The target is a carrier domain-containing protein from Bacillales, possibly a single domain of it: MSEQNIKEILRNIILEITEVEDLKDDENFVEDLGVDSMMTIEIVARIEKAFKIEVPESYLTQFTDLNQTYISVKEIMTK

The starting binder is a nanobody: QVQLQESGGGLVQPGGSLRLSCAASGTIVSEVRMGWYRQAPGKERELVASIFSSGTIRYAESVEGRFTISRDNVKNTLYLQMNSLKPEDTAMYYCRDFRRGSWGQGTQVTVSS

Modelled complex:
């Protein structure tokens, strides 16, 4: 399938930045994977590039795990 | 095959220090994300500290300022220097290679008066 589902694109971004082999959908980026503020900036930049969107600053607190990030990106994309 | 062997645990008084070591084979500690987790009885395993392949370091809030993670690329060994130890630091400590998802067998740290 040439079209990637949004969640799998997001998963790959997180896997590359956190350097983990496997990511559970509900693993907390900060608490479980040790994502810091610089990594968050890079995650956002990769998301903006992949989906051709601008992520509002108000959404940054919602990027807590893969599930929440997916919901937020879908919301941003439909505006 | 990744093999991780922790050592350096023991019994120590509050305020004391310990240095944990994790000797690695089958992985190169400078090329992958490595870290330390701990698990106290009846609790979930928690991330204590990690060092990314880039050298970026992350600590759990509860240990920041007291614990220091480091690696020795010549000996292919990961370290955790634990200072100002508290009873709540009592746990089995595990080394992890995040790339392969591999764990060591653990080394016990017990902090009691």
């Amino acid at each position: 399938m040439s079209e990637q589902n949004i969640k799998e694109i997001l998963r790959n971004i997180i896997l590359e930045i956190t350097e983990v082999e496997d990511l559970k959908d509900d693993e907390n980026f900060v608490e479980d994977l040790g994502v810091d503020s610089m990594m968050t900036i890079e995650i956002v930049a990769r998301i903006e590039k992949a989906f051709k969107i601008e992520v509002p600053e108000s959404y940054l607190t919602q990027f807590t795990d893969l599930n929440q990030t997916y919901i937020s990106v879908k919301e941003i994309m439909t505006k | 095959q990744v093999q991780l062997q922790e050592s350096g645990g023991g019994l120590v008084q509050p305020g004391g220090s310990l240095r944990l070591s994790c000797a690695a084979s089958g992985t190169i500690v400078s090329e992958v994300r490595m870290g330390w987790y701990r698990q106290a009885p009846g609790k979930e395993r928690e991330l204590v500290a990690s060092i990314f392949s880039s050298g970026t370091i992350r600590y759990a809030e509860s240990v920041e300022g007291r614990f220091t993670i480091s690696r020795d690329n010549v000996k292919n060994t990961l370290y955790l220097q634990m200072n100002s130890l508290k009873p709540e630091d009592t746990a089995m400590y595990y080394c992890r290679d995040f790339r392969r998802g591999s764990w060591g067998q653990g080394t016990q740290v017990t902090v009691s008066s």

The site takes in the target's helical residues Ile17, Thr18, Asp32, Leu33, Met38 and Met39, and its loop residues Glu19, Val20, Glu21, Asp22, Gly34 and Asp36. Numbering is sequential along each chain, with no antibody scheme. All structures and binding outcomes here come from computation, and none from measurement. Each round makes its swaps in the incumbent, the best binder so far.

## Round 1: position 33

We begin with p.Arg33Ser in CDR1. The starting binder has no reliable pose, so we cannot say what this arginine touches. Is it true, as a colleague might suppose, that the variant binds more poorly?

Yes, predicted binding is weaker, and we keep the starting design. The variant has no reliable pose either, so contacts cannot explain the loss.

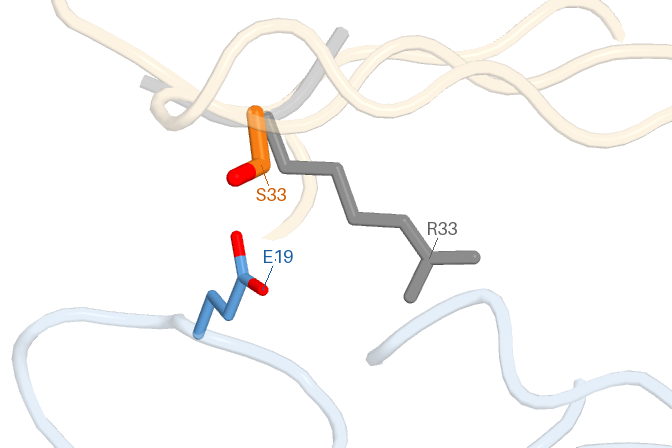
The p.Arg33Ser swap near target Glu19, with the old binder laid onto the new pose, the old side chain gray, the new one orange and the target blue. The close-ups each come from a single predicted structure, whose polar contacts are dashed; some don't hold up in repeat predictions, and the text doesn't count them.

## Round 2: position 99

Next is p.Arg99Ser in CDR3, where the arginine's contacts are likewise unknown. Plainly, does it help or harm?

Neither, really, in the prediction, and the incumbent stays. The serine grazes target Glu19 and Glu21, perhaps too lightly to matter.

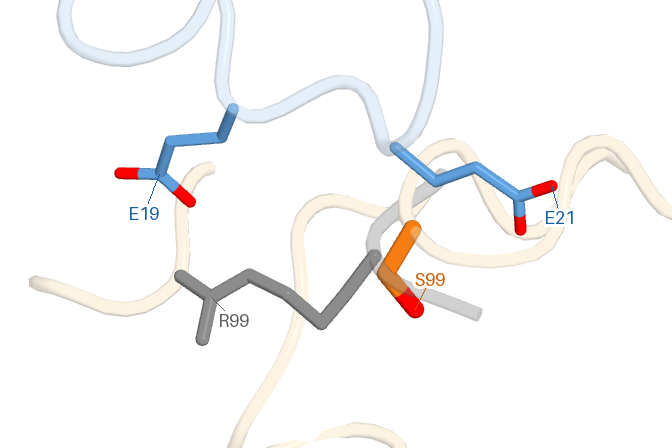
The p.Arg99Ser swap with target Glu19 and Glu21.

## Round 3: positions 31 and 99

Now p.Glu31Arg in CDR1 accompanies p.Arg99Ser, and neither old residue has contacts we can trust. Is the pair likely to strengthen binding?

No, it is predicted to be about neutral and is set aside. No dependable pose emerges. Trading an acid for a base might seem apt for an acidic target, but it brings no evident benefit here.

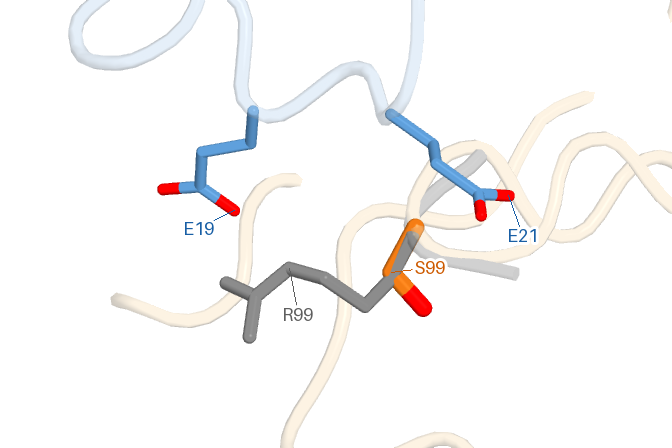
The p.Arg99Ser swap with target Glu19 and Glu21.

## Round 4: positions 56 and 98

Take p.Thr56Gly in CDR2 with p.Phe98Ile in CDR3, again with the old contacts unknown. Do they weaken or strengthen the grip?

They strengthen the modelled grip, and both enter the new incumbent, which has a pose we can read. Gly56 makes no steady contact, while Ile98 brushes target Glu19 and Val20. Smaller residues may let the binder's loops settle against the target, but this round cannot divide the credit.

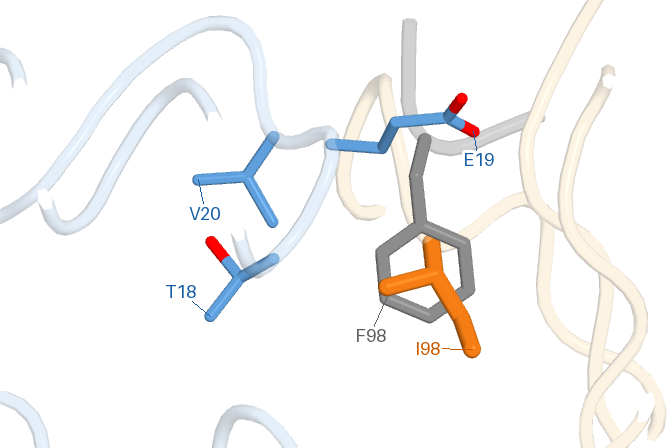
The p.Phe98Ile swap with target Thr18, Glu19 and Val20.

## Round 5: positions 53 and 99

Consider p.Ser53Arg in CDR2 with p.Arg99Pro. Ser53 hydrogen-bonds to target Glu19 through both backbone and side chain. Arg99 lies against target Glu21, forming a salt bridge and a backbone-to-backbone hydrogen bond. Would a colleague be right to expect poorer binding?

Yes, predicted binding is far poorer, and we drop both swaps. The pose becomes uncertain. Proline has no amide hydrogen and constrains the backbone, which could break the pairing with Glu21, although either swap may be responsible.

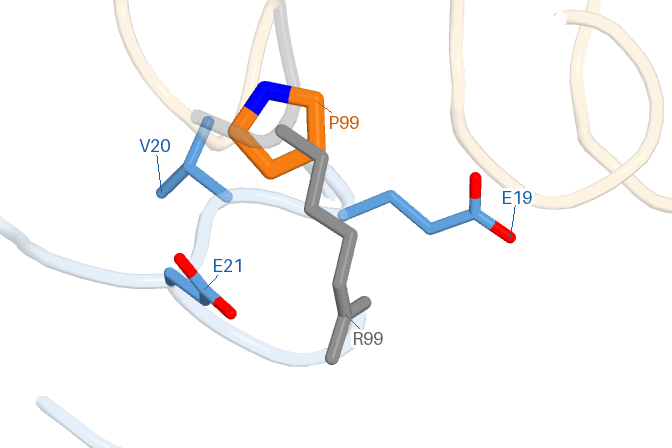
The p.Arg99Pro swap with target Glu19, Val20 and Glu21, the variant laid onto the earlier design's pose.

## Round 6: position 99

With p.Arg99Gln alone, we again replace the residue that holds target Glu21 by charge, packing and backbone. Is that a help or a harm?

It harms predicted binding, so Arg99 stays. Glutamine keeps the backbone bond and rests against target Glu19 and Glu21, but it cannot form a salt bridge. The likely trouble is that its packing does not make up for that loss.

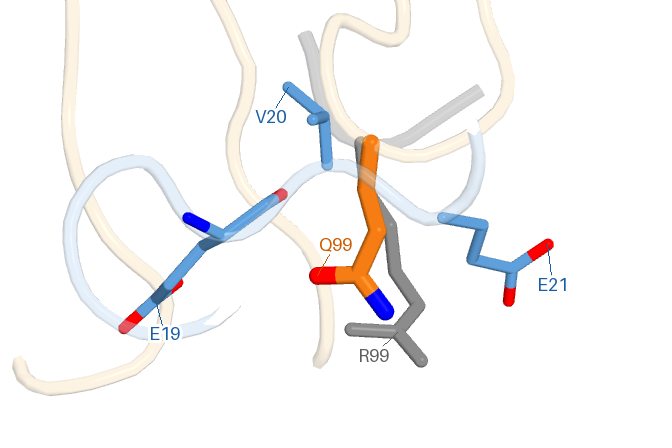
The p.Arg99Gln swap with target Glu19, Val20 and Glu21.

## Round 7: position 33

The swap is p.Arg33Asn. In the incumbent, Arg33 lies along target Glu19 and hydrogen-bonds to the backbone of target Thr18 and Leu33. Should we expect stronger binding?

No, the prediction is much weaker, with no trustworthy pose, and we keep arginine. Asparagine can donate hydrogen bonds, but like the serine of round 1 it is probably too short to bridge these two stretches of target backbone.

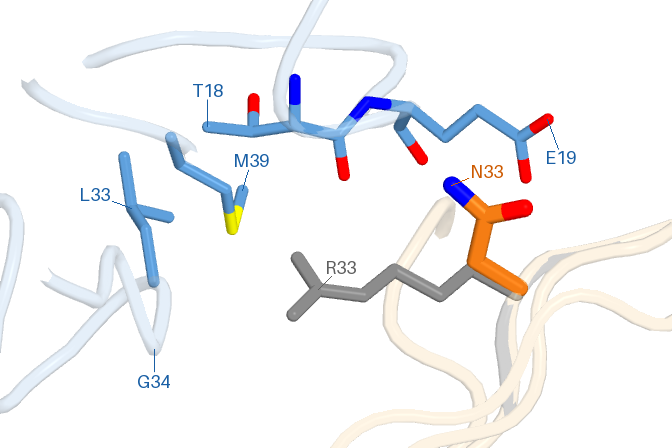
The p.Arg33Asn swap with target Thr18, Glu19, Leu33, Gly34 and Met39, the variant laid onto the earlier design's pose.

## Round 8: positions 53 and 99

Here p.Ser53Asn comes with p.Arg99His, replacing the serine bonded to target Glu19 and the arginine paired with target Glu21. Would you say the grip loosens or tightens?

The computed grip loosens greatly, and neither swap is kept. The binder no longer has a definite placement. Asparagine may fit poorly where the hydroxyl sat, and histidine is shorter than arginine and mostly uncharged, but we cannot separate their effects.

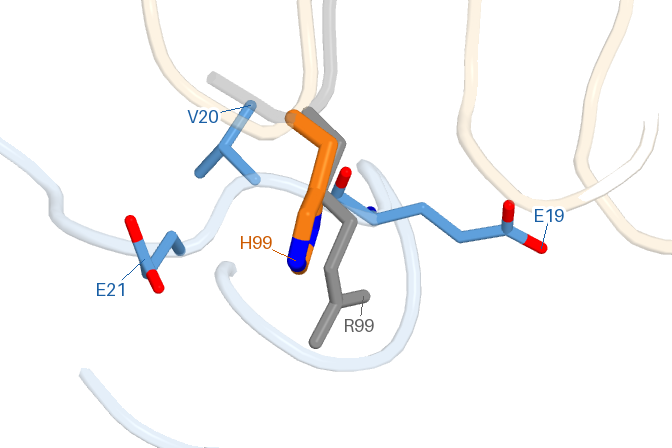
The p.Arg99His swap with target Glu19, Val20 and Glu21.

## Round 9: position 53

Now p.Ser53Lys puts a positive charge in place of the serine whose backbone and hydroxyl both bond to target Glu19. Is it true that this variant binds less well than the incumbent?

Yes, it is predicted to bind less well, so serine remains. Lysine preserves only the backbone bond. Opposite charges need a suitable geometry, and this long side chain seems unable to replace the hydroxyl's short reach to the glutamate.

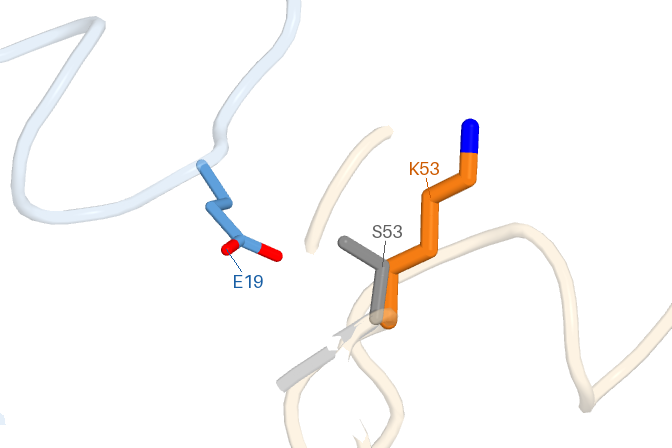
The p.Ser53Lys swap with target Glu19.

## Round 10: position 98

In p.Ile98Trp, the outgoing isoleucine makes only light contact with target Glu19 and Val20. Tell me plainly, does tryptophan help or harm?

It does great harm to predicted binding and is discarded. No credible pose survives. Light contact need not mean spare room, and a broad, rigid ring may keep CDR3 from approaching the target.

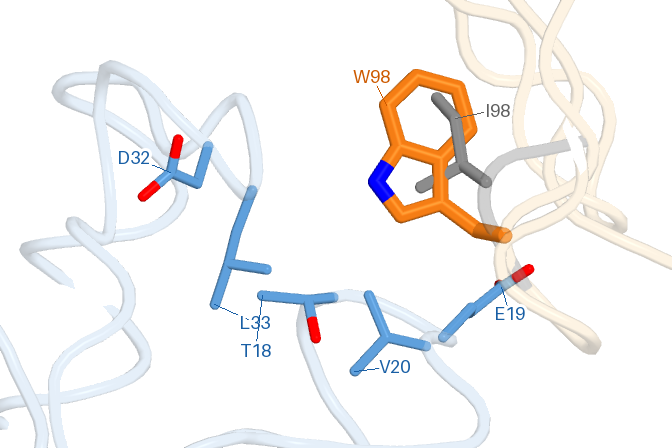
The p.Ile98Trp swap with target Thr18, Glu19, Val20, Asp32 and Leu33.

## Round 11: position 99

We return to p.Arg99Ser, now alongside the binder's Gly56 and Ile98. Arg99 supplies packing, a salt bridge and a backbone bond to target Glu21. Is the swap likely to strengthen binding?

Yes, predicted binding improves, and Ser99 joins the incumbent. Serine keeps the backbone pairing with Glu21 and adds a hydrogen bond to the backbone of target Glu19. Meanwhile the binder's Arg100 takes over the packing and salt bridge with Glu21.

Neither gain appeared with glutamine, so a small hydroxyl residue probably both supplies a bond and makes room for its neighbour. The same swap was neutral in round 2, which suggests that it needs an already settled interface.

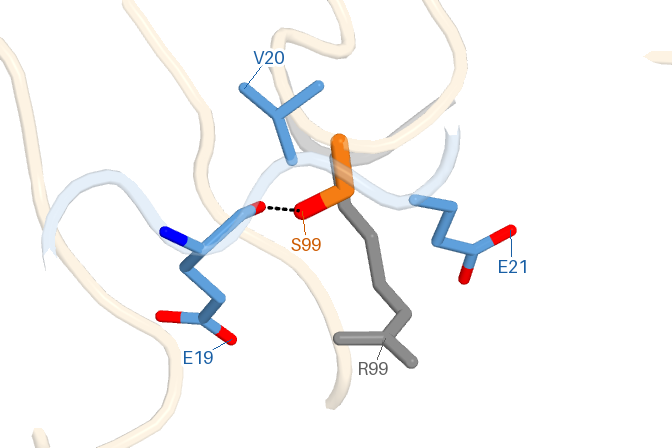
The p.Arg99Ser swap with target Glu19, Val20 and Glu21.

## Round 12: position 53

This time p.Ser53Arg comes alone, replacing the serine that bonds to target Glu19 by backbone and side chain. Which way does the grip go?

It weakens in the model, and the incumbent stands. Arginine keeps the backbone bond, packs against Glu19 and even forms a salt bridge with it, so the contacts alone do not explain the result. As with lysine, a long, flexible chain may cost more to hold in place than a compact hydroxyl.

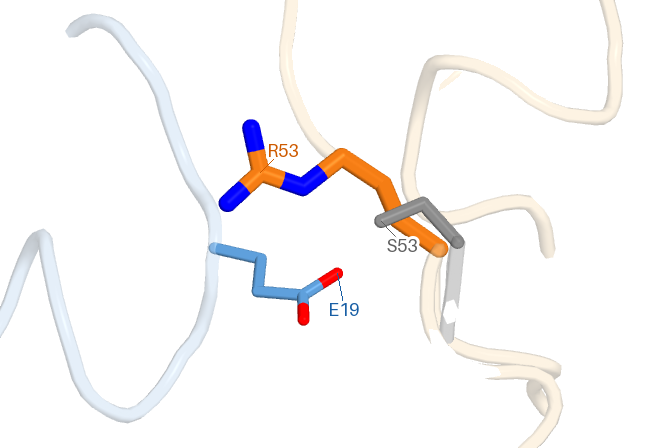
The p.Ser53Arg swap with target Glu19.

## Round 13: positions 98 and 99

Together, p.Ile98Phe and p.Ser99Arg restore the original CDR3. Ile98 grazes target Val20, and Ser99 bonds to the backbone of target Glu19 and Glu21. Suppose a colleague expects weaker binding: do you agree?

Your colleague is right by a wide predicted margin, and both swaps are dropped. The pose is again unresolved. This variant differs from the round 4 design only in having phenylalanine at 98, so the ring is the likely obstacle, and Gly56 alone does not secure a pose.

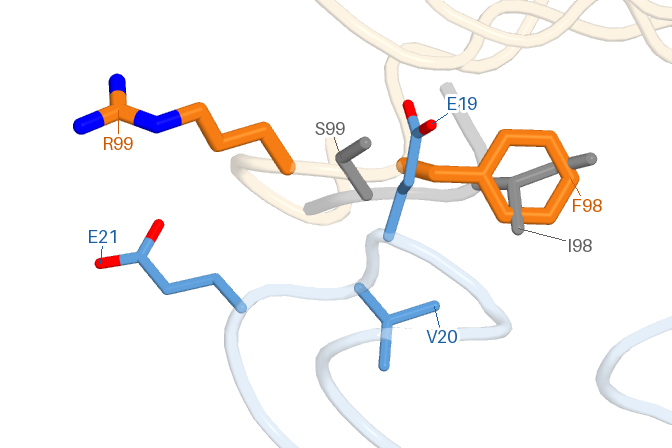
The p.Ser99Arg and p.Ile98Phe swaps with target Glu19, Val20 and Glu21.

## Round 14: position 98

Next, p.Ile98Met replaces the isoleucine that just reaches target Val20. Does methionine help or hurt?

It helps predicted binding, and Met98 is carried forward. It touches target Val20, Leu33 and Gly34, all lightly, while the interface shifts around it. The binder's Arg33 gains a bond from its own backbone to target Glu19 and another to the backbone of target Gly34, and the binder's Arg58 settles against target Met38. In exchange, Arg33 loses its bond to the backbone of target Thr18, and the binder's Tyr37 loses its bond to that of target Asp32.

A flexible, unbranched chain may permit a better seating that rigid rings prevent.

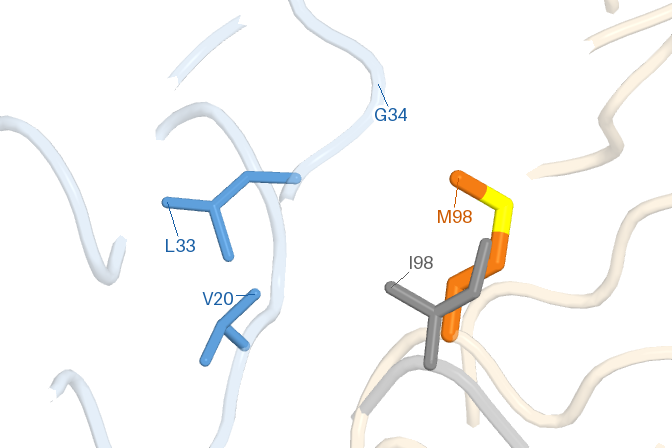
The p.Ile98Met swap with target Val20, Leu33 and Gly34.

## Round 15: position 53

With p.Ser53Tyr, the serine bonded to target Glu19 gives way to another hydroxyl-bearing residue. Is stronger binding likely?

No, predicted binding falls sharply, and we retain serine. The variant has no convincing pose. Tyrosine holds its hydroxyl at the far end of a ring, probably overshooting Glu19 and crowding the interface.

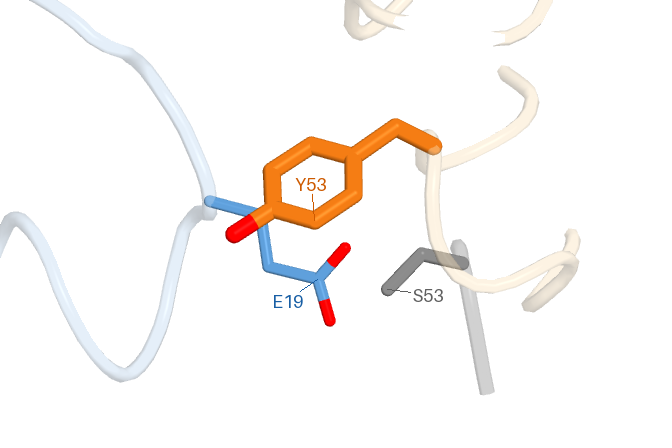
The p.Ser53Tyr swap with target Glu19.

## Round 16: position 99

Consider p.Ser99Lys, where the serine bonds to the backbone of target Glu19 and Glu21. How would you advise me: a weaker grip or a stronger one?

The modelled grip is far weaker, so Ser99 stays. Lysine keeps the backbone pairing and leans on Glu21, but the bond to Glu19 disappears and the binder's Arg100 no longer packs against Glu21. A long side chain here seems to compete with its neighbour for the same glutamate.

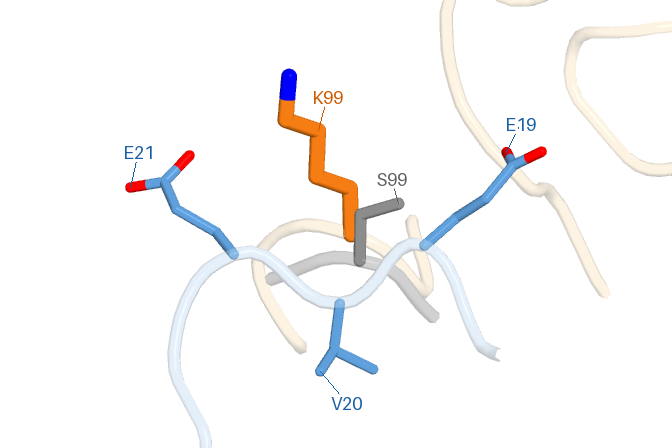
The p.Ser99Lys swap with target Glu19, Val20 and Glu21.

## Round 17: position 33

Now take p.Arg33Pro. Arg33 packs against target Glu19 and Met39, bonds to Glu19 through its own backbone, and reaches the backbone of target Leu33 and Gly34. Is it true that the variant binds more poorly?

Yes, much more poorly by prediction, and it is rejected. No pose can be trusted. Proline presumably lacks the reach, as serine and asparagine did, and it has no amide hydrogen to offer either.

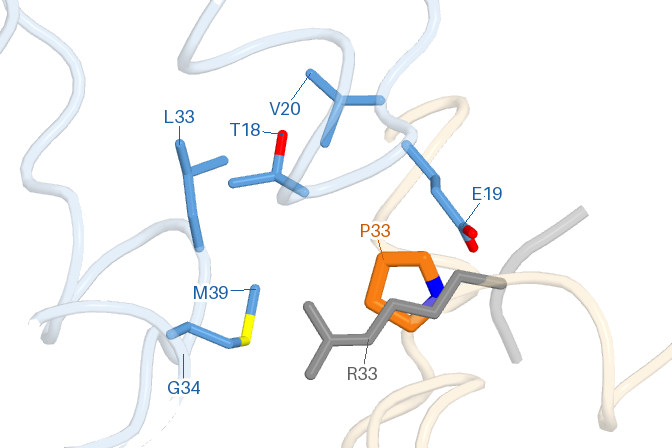
The p.Arg33Pro swap with target Thr18, Glu19, Val20, Leu33, Gly34 and Met39.

## Round 18: positions 31 and 54

Here p.Glu31Arg is paired with p.Ser54Ala in CDR2. Glu31 has no steady contact, and Ser54 only skims target Glu19. Do the swaps help or harm?

Neither, really: predicted binding is comparable, and the incumbent stays. Arg31 finds no steady partner, and Ala54 skims Glu19 as serine did. Both positions probably lie too far toward the edge to matter much.

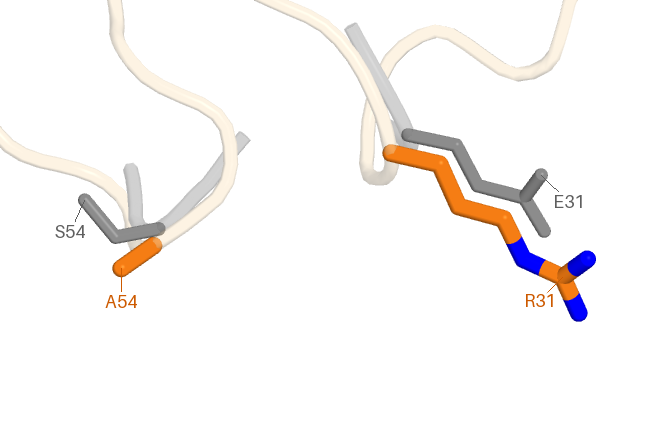
The p.Ser54Ala and p.Glu31Arg swaps, with no target residue close enough to be drawn.

## What this target asks of a binder

The best design is that of round 14, which differs from the start by p.Thr56Gly, p.Phe98Met and p.Arg99Ser. It is predicted to bind far better, with a confidently modelled interface.

Its sequence is: QVQLQESGGGLVQPGGSLRLSCAASGTIVSEVRMGWYRQAPGKERELVASIFSSGGIRYAESVEGRFTISRDNVKNTLYLQMNSLKPEDTAMYYCRDMSRGSWGQGTQVTVSS

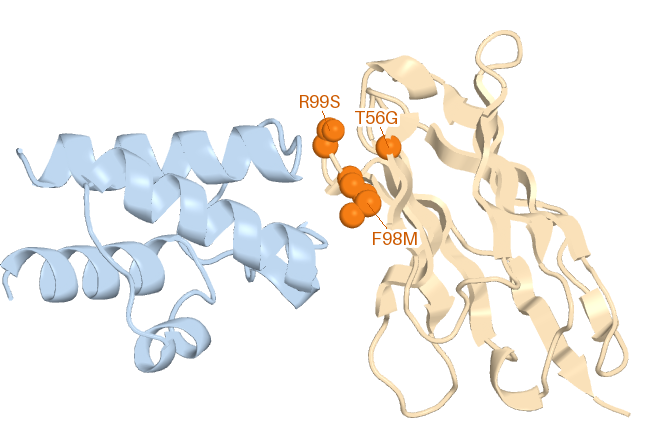
The whole final complex, with the target pale blue, the binder pale orange and the side chains that differ from the start as orange spheres.

The predictions favor a binder built around the target's Glu19 to Glu21 loop. They favor arginine at binder position 33, long enough to lie along Glu19 and reach the backbone of target Leu33 and Gly34. They favor serine at 53 to bond with Glu19, and serine at 99 to bond with the loop's backbone while leaving Glu21 to the binder's Arg100. At 98 they prefer a hydrophobic side chain without a ring, methionine above isoleucine.

Other modelled contacts are untested by swaps. The binder's Leu47 rests on target Gly34, and its Phe52 on target Glu19 and Met39. Its Arg58 forms a salt bridge with target Asp36 and packs against Met38, and its Arg96 bonds to the backbone of target Asp32. Gly56 is retained without any demonstrated benefit of its own.

The predictions discourage short residues or proline at 33, long or bulky ones at 53 and 99, and aromatic rings at 98. Acidic as this site is, they give no reward for the added positive charges tried here, and favor instead side chains of the right size to place their hydrogen bonds.